The target is a bacterial isochorismatase-like domain-containing protein: MNTLSAENSLVLIIDIQERLVAALDKDVIVANAVKIASAAKALEIPVLLTEQYPKGLGHTVPQLQEVLPEGSDVVEKTYFNALLEDGMLDKIKSYGKKQIVIFGIETHICVHQTAAALIEAGFDVYAIKDACASRNKYEFKQGIEAMVANGVKTSCVEIALFEWLKGAKNPKFKEVQALIK

The starting design is a 66-residue minibinder: MTAEEELDKLFEELVKQKGKKERKKAARKIVKAFDEKQGELSEEELEAQSMGLLIAYGIIVEEKRQ

Structure prediction before any mutation:
Amino acid sequence: MNTLSAENSLVLIIDIQERLVAALDKDVIVANAVKIASAAKALEIPVLLTEQYPKGLGHTVPQLQEVLPEGSDVVEKTYFNALLEDGMLDKIKSYGKKQIVIFGIETHICVHQTAAALIEAGFDVYAIKDACASRNKYEFKQGIEAMVANGVKTSCVEIALFEWLKGAKNPKFKEVQALIK
Amino acid sequence: MTAEEELDKLFEELVKQKGKKERKKAARKIVKAFDEKQGELSEEELEAQSMGLLIAYGIIVEEKRQ
């Protein structure tokens, strides 16, 4: 499959946490994450989140929490590769989705390592570049390149949203298109 | 205060800084505290502190990559 479909997608949000966002000074990706999460809610696409050491790094930013689909699960981790947490792969598989839409912080660490593990596990992985952040542009570019080398497909918010919508006949078209403006 | 608690507090202080020089100074405090206290941290605590430490190192070296 060459494009995203809403019925085959699971959104996986990596470590978009209060103190981590503030420390990297990367508030800009929060707005983009909110757009994807809002679209996922409107299109009934499941969302799974991770939080790295929330005791020290804080919880998922309030702006994102406010738009999550009801019942979205949060997995706490201390590994960079989220799939190293006991039971995480089984949890991801339990959604029954083949397409993983991944984004968050940091592009070249947690996002990259998790995406690589998902590719190895046989998933079709899409990284949303404009909802990813690293502390520096160099590491960001290297993280994207490493993911692509592992077979991860890169995308952005607008591309993902319109792939999910397919066209203007989608009953959610106006609602989702308004998120982009 | 435990070593883990001290490192968590130093990271919170880093988050409050607005200027590049102040952030770099706060990041150096984190690295120094880690170097001095890593022997007091359990394996689990070391794993938990790893992301904050990586961020601190990145802030310190940021200008070297421009």
């Amino acid at each position: 499959m060459n494009t995203l479909s809403a019925e085959n997608s699971l959104v996986l949000i990596i470590d978009i946490q209060e103190r981590l966002v503030a420390a990297l000074d990367k508030d800009v990706i929060v707005a983009n994450a909110v757009k994807i999460a809002s679209a996922a809610k409107a299109l009934e696409i499941p969302v799974l989140l991770t939080e790295q050491y929330p005791k020290g790094l804080g919880h998922t930013v309030p702006q994102l929490q406010e738009v999550l689909p009801e019942g979205s699960d949060v997995v706490e981790k201390t590994y960079f590769n989220a799939l190293l947490e006991d039971g995480m792969l089984d949890k991801i598989k339990s959604y029954g989705k083949k397409q993983i839409v991944i984004f968050g912080i940091e592009t070249h660490i947690c996002v990259h390592q998790t995406a690589a593990a998902l590719i190895e596990a046989g998933f079709d992985v899409y990284a949303i570049k404009d909802a990813c952040a690293s502390r520096n542009k160099y590491e960001f570019k290297q993280g994207i390149e490493a993911m692509v080398a592992n077979g991860v497909k890169t995308s952005c918010v607008e591309i993902a949203l319109f792939e999910w919508l397919k066209g203007a006949k989608n009953p959610k078209f106006k609602e989702v298109q308004a998120l982009i403006k | 205060m435990t070593a883990e608690e001290e490192l968590d507090k130093l990271f919170e202080e880093l988050v409050k800084q607005k200027g590049k020089k102040e952030r770099k100074k706060a990041a150096r405090k984190i690295v120094k505290a880690f170097d001095e206290k890593q022997g007091e941290l359990s394996e689990e605590e070391l794993e938990a502190q790893s992301m904050g430490l990586l961020i601190a190192y990145g802030i310190i070296v940021e200008e070297k990559r421009q």

The site on the target combines aromatic residues (Tyr53, Tyr79, Phe80) and aliphatic ones (Leu20, Ala23, Leu57) with polar Thr78 and charged groups such as Arg19, Asp25, Glu106 and Arg135. All structures here are modeled, so every effect on binding is a prediction rather than a measurement.

## Variant 1

F11M and E47D, applied to the starting design, yield a looser predicted binder. They replace an aromatic ring in helix 1 and shorten an acidic side chain in helix 3. Neither design can be placed reliably on the target, so contacts cannot explain the decline.

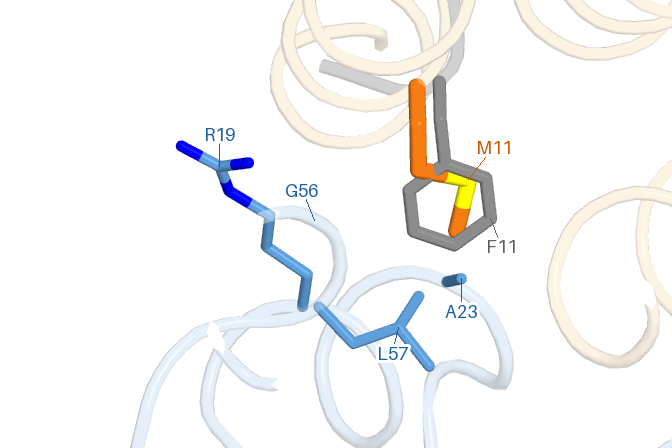
F11M is shown with target Arg19, Ala23 and Leu57, the old side chain gray, the new one orange and the target residues blue. These views use one predicted model apiece and draw its polar contacts as dashes; the text goes by what most predictions agree on, which may be fewer bonds.

## Variant 2

With E4Y and F11E in helix 1, predicted binding is weaker than for the running best, still the starting design. Trading phenylalanine for a charge may remove useful nonpolar surface, but there is no dependable pose to check.

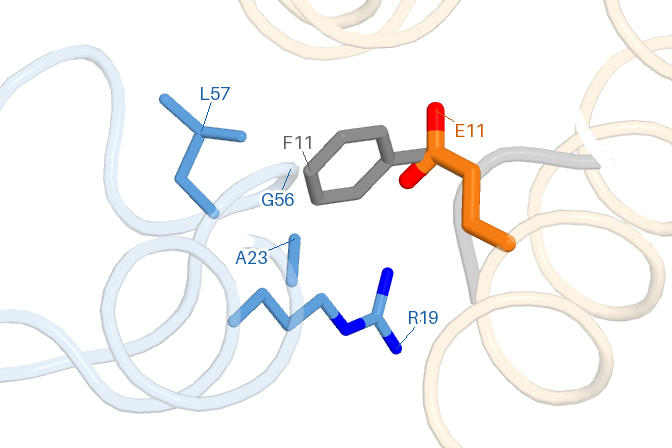
F11E is shown with target Arg19, Ala23 and Leu57.

## Variant 3

Carrying E12K, R23K and E47Q, the binder forms a far stronger predicted interaction and becomes the running best. It now has a defined pose, in which Gln47 hydrogen-bonds to target Thr78 and rests against Thr78 and Tyr79. Lys23, in helix 2, hydrogen-bonds to the backbone of target Ala22, while Lys12 lies against target Arg19 despite their shared positive charge. A neutral amide may suit position 47 better than an acid, though no mutation is tested alone.

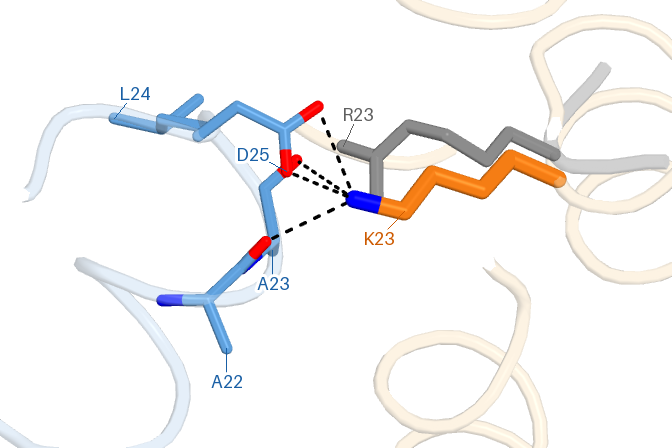
R23K is shown with target Ala22, Ala23, Leu24 and Asp25.

## Variant 4

Upon S50D and E63M in helix 3, the complex is predicted to form far less readily. In the running best, Ser50 sits against target Phe80 and Glu63 only grazes target Asn136; the variant has no reliable placement. A carboxylate beside the phenyl ring is a plausible cause.

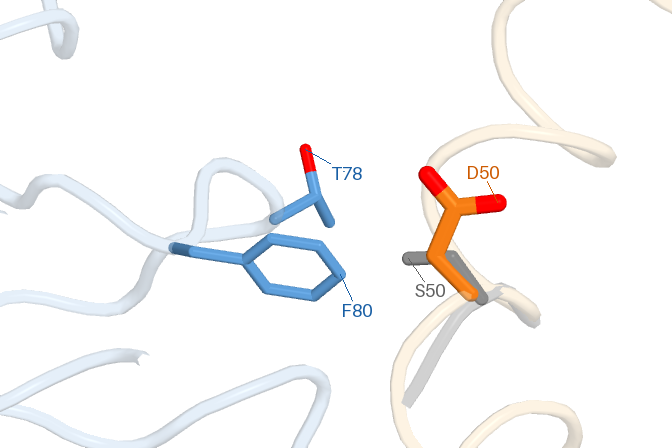
S50D is shown with target Thr78 and Phe80.

## Variant 5

After D8K, Q47A and A48I, predicted affinity is far lower. The pose becomes uncertain. Beforehand, binder Asp8 hydrogen-bonds to target Tyr53, Ala48 nestles against that ring, and Gln47 holds target Thr78. Lost hydrogen bonds and crowding by isoleucine could both contribute.

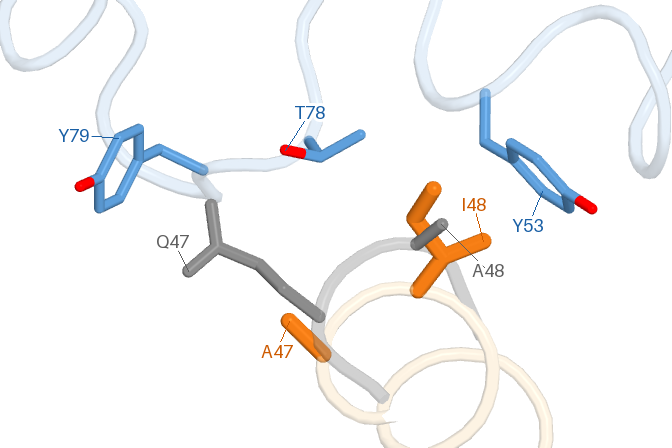
Q47A and A48I are shown with target Tyr53, Thr78 and Tyr79, the variant laid onto the earlier design's pose.

## Variant 6

K12I and L54F yield a binder predicted to be about equivalent to the running best, and are not kept. Ile12 still touches target Arg19, without the charge repulsion. Phe54, however, gives up leucine's contact with target Phe80 and only brushes Arg135. Binder Val15 and Ser50 also lose their packing, so gains and losses may cancel.

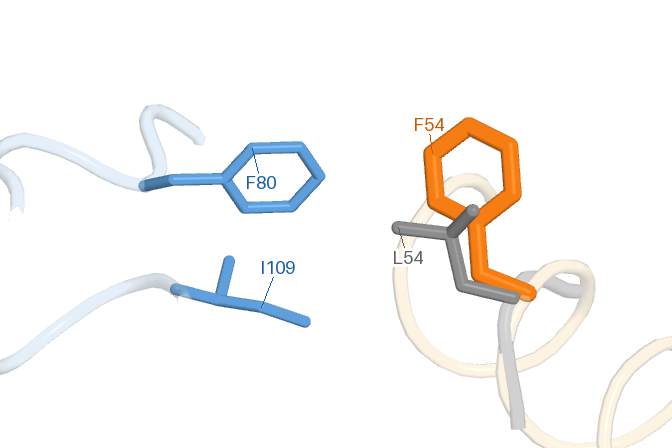
L54F is shown with target Phe80 and Ile109.

## Variant 7

With G52I and L54A in helix 3, predicted binding is stronger, giving a new running best. Where glycine hardly reaches target Leu57, Ile52 packs against both Tyr53 and Leu57. This added nonpolar contact plausibly outweighs Ala54's withdrawal from target Phe80. Binder Gln47 shifts its hydrogen bond to the backbone of target Thr78, while Glu4 and Lys23 lose theirs to target Tyr53 and Ala22.

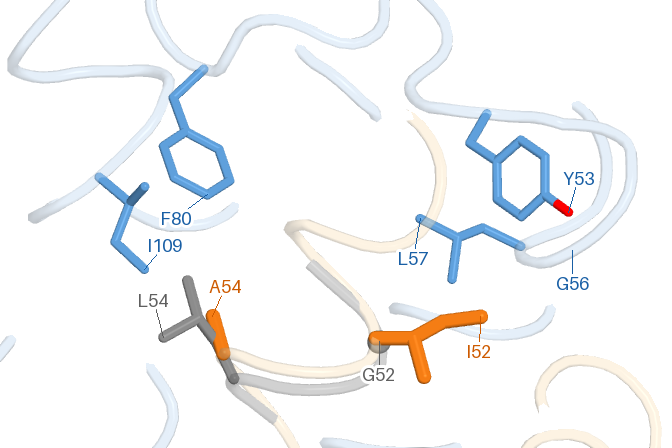
G52I and L54A are shown with target Tyr53, Leu57, Phe80 and Ile109.

## Variant 8

Carrying M51Q and I52V, the binder forms a weaker predicted interaction than the running best. Gln51 keeps methionine's contacts with target Gln52, Leu57 and Phe80 and adds a hydrogen bond to Glu106. The binder's shorter Val52 loses target Tyr53 and scarcely meets Leu57. The new bond apparently cannot repay the reduced packing or the cost of burying an amide.

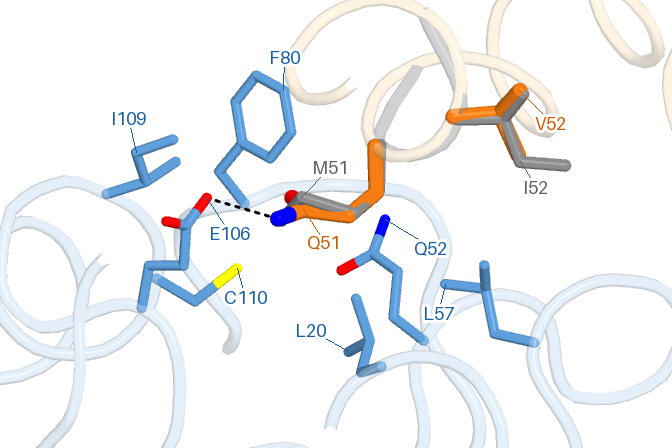
M51Q and I52V are shown with target Gln52, Leu57, Phe80 and Glu106.

## Variant 9

Upon Q47L and M51W, the complex is expected to form far less readily. No trustworthy pose remains. Leucine cannot make glutamine's side-chain hydrogen bond to target Thr78, and tryptophan may be too large for methionine's place by target Leu57 and Phe80.

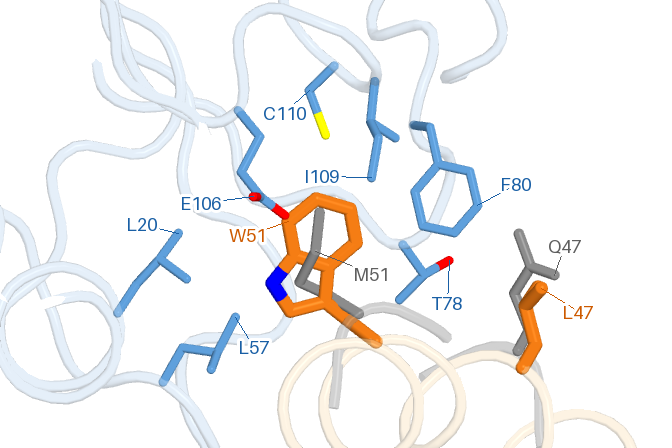
M51W and Q47L are shown with target Leu57, Thr78 and Phe80.

## Variant 10

After F11L and Q47R, computed affinity is far lower. Binder Phe11 spans target Arg19, Ala23 and Leu57, whereas Leu11 reaches only Arg19. Arg47 stays against target Thr78 and Tyr79 and bonds to Thr78, but no longer to its backbone. Binder Ile52 loses target Leu57 and Arg65 loses target Tyr138, and new contacts with target Tyr53 and Ala22 seem not to compensate.

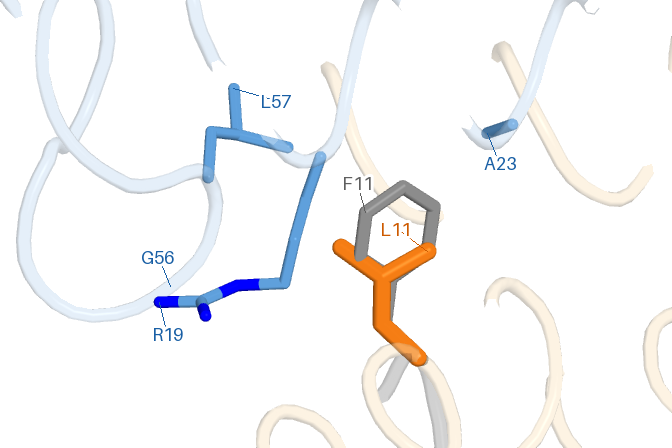
F11L is shown with target Arg19, Ala23 and Leu57.

## Variant 11

F11W and A54D yield a far looser predicted binder. Trp11 retains phenylalanine's contacts and adds a hydrogen bond to the backbone of target Gly56. Asp54 turns a glancing contact with target Arg135 into a salt bridge, but sits near the target's acidic Glu106. That repulsion, or binder Asp8's lost packing against target Tyr53, may outweigh the new bonds.

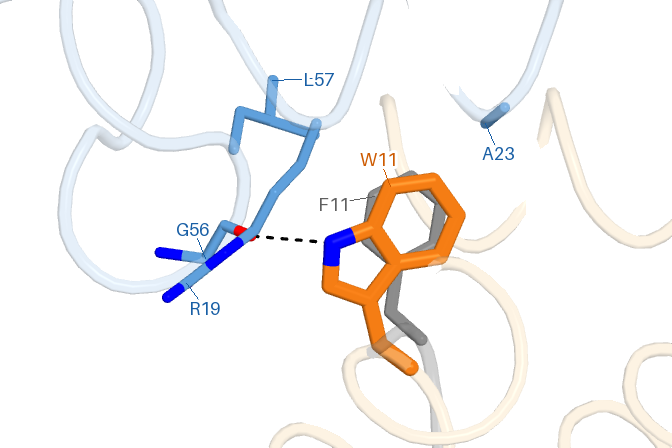
F11W is shown with target Arg19, Ala23, Gly56 and Leu57.

## Variant 12

With E4L and Q47N in place, modeled binding is weaker than for the running best. Leu4 forfeits glutamate's salt bridge to target Lys55 and only skims Tyr53. Asn47 still contacts target Thr78 and Tyr79, but its hydrogen bond moves off the Thr78 backbone to the side chain, perhaps for lack of reach.

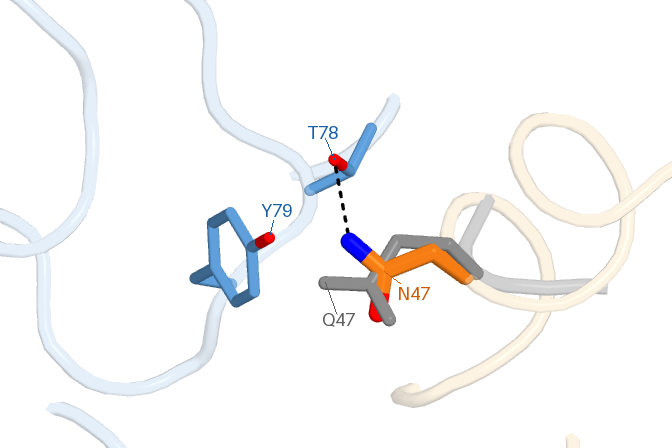
Q47N is shown with target Thr78 and Tyr79.

## Variant 13

Carrying Q47I and I52G, the binder forms a far weaker predicted interaction. Its placement is no longer dependable. The mutations remove both the amide that bonds to target Thr78 and the side chain that covers target Tyr53 and Leu57, and either loss could matter.

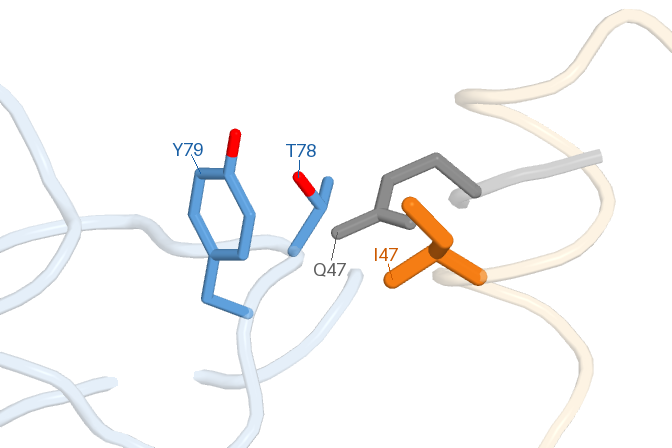
Q47I is shown with target Thr78 and Tyr79.

## Variant 14

Upon E4N and V61K, the complex is predicted to form more readily, and this variant becomes the running best. Asn4 exchanges the salt bridge with target Lys55 for a hydrogen bond to target Tyr53. Position 61, in helix 3, makes no lasting contact either way. The new bond may explain the gain, although an indirect effect of Lys61 remains possible.

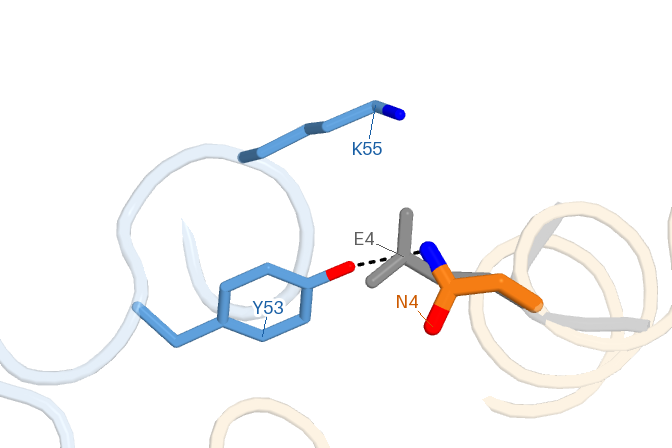
E4N is shown with target Tyr53 and Lys55.

## Variant 15

After K23R, S50L and I59V, predicted affinity is far lower. Binder Lys23 rests on target Ala23 and pairs with Asp25, whereas Arg23 only bonds to the Ala23 backbone. Leu50 keeps serine's contact with target Phe80, and Val59 loses a faint one with target Arg135. Binder Met51 gains target Ile109, but Leu14 leaves target Ala23 and Gln47's bond shifts off the target Thr78 backbone. The lost salt bridge or extra bulk at position 50 may be responsible.

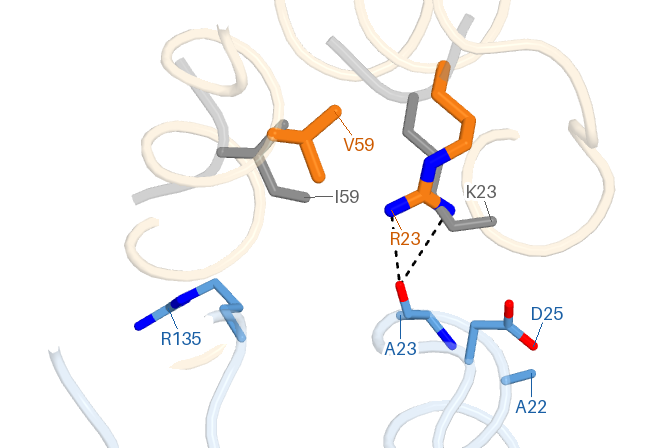
K23R and I59V are shown with target Ala22, Ala23, Asp25 and Arg135.

## Variant 16

I60V and R65N yield a binder predicted to roughly match the running best, which stays unchanged. Position 60 has no persistent target contact before or after. In the terminal loop, Asn65 loses arginine's packing with target Tyr138 and its salt bridge to Glu139, while binder Ile52 gains target Gly56. The loop contacts therefore appear dispensable.

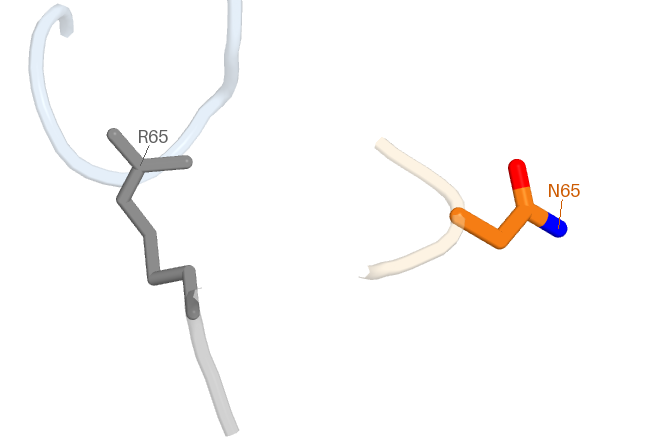
R65N is shown with the old binder laid onto the new pose and no target residue close enough to draw.

## Variant 17

With Q47I, I55F and R65K in place, predicted binding is far weaker than for the running best. The binder has no settled pose. Ile47 cannot bond to target Thr78 as glutamine does, and Phe55 may crowd target Leu20, where isoleucine fits. Lys65 seems a less likely cause, since asparagine is tolerated there.

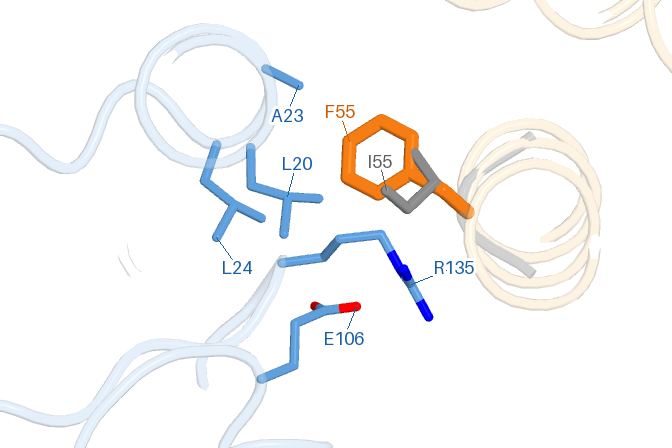
I55F is shown with target Leu20, Ala23, Leu24, Glu106 and Arg135.

## The final design and what the target wants

The best design is variant 14, predicted to bind far better than the start, with a confidently modeled interface. It carries E4N, E12K, R23K, E47Q, G52I, L54A and V61K.

Its sequence is: MTANEELDKLFKELVKQKGKKEKKKAARKIVKAFDEKQGELSEEELQAQSMILAIAYGIIKEEKRQ

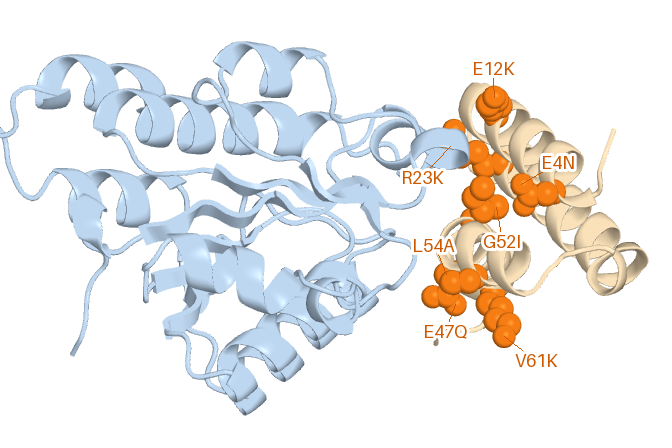
The final complex is shown with the target pale blue, the binder pale orange and side chains that differ from the start as orange spheres.

Because mutations always come in groups, preferences at single positions are inferences. In helix 3, the predictions favor Gln47 against target Thr78 and Tyr79, and every variant replacing it fares worse. They also favor medium-sized nonpolar side chains: Met51 on target Leu57 and Phe80, Ile52 on target Tyr53 and Leu57, and Ile55 on target Leu20. Small residues appear to suit positions 48, 50 and 54.

In helix 1, the predictions favor Phe11 across target Arg19, Ala23 and Leu57, with polar Asn4 and Asp8 hydrogen-bonding to target Tyr53. In helix 2, they favor Lys23 beside target Asp25. Binder positions 12, 60 and 65 look more tolerant.

The predictions argue against acids at binder positions 50 and 54, extra bulk at 48, 50, 51 or 55, and smaller side chains at 11 or 52. They favor preserving this packing over adding a hydrogen bond or salt bridge at its expense.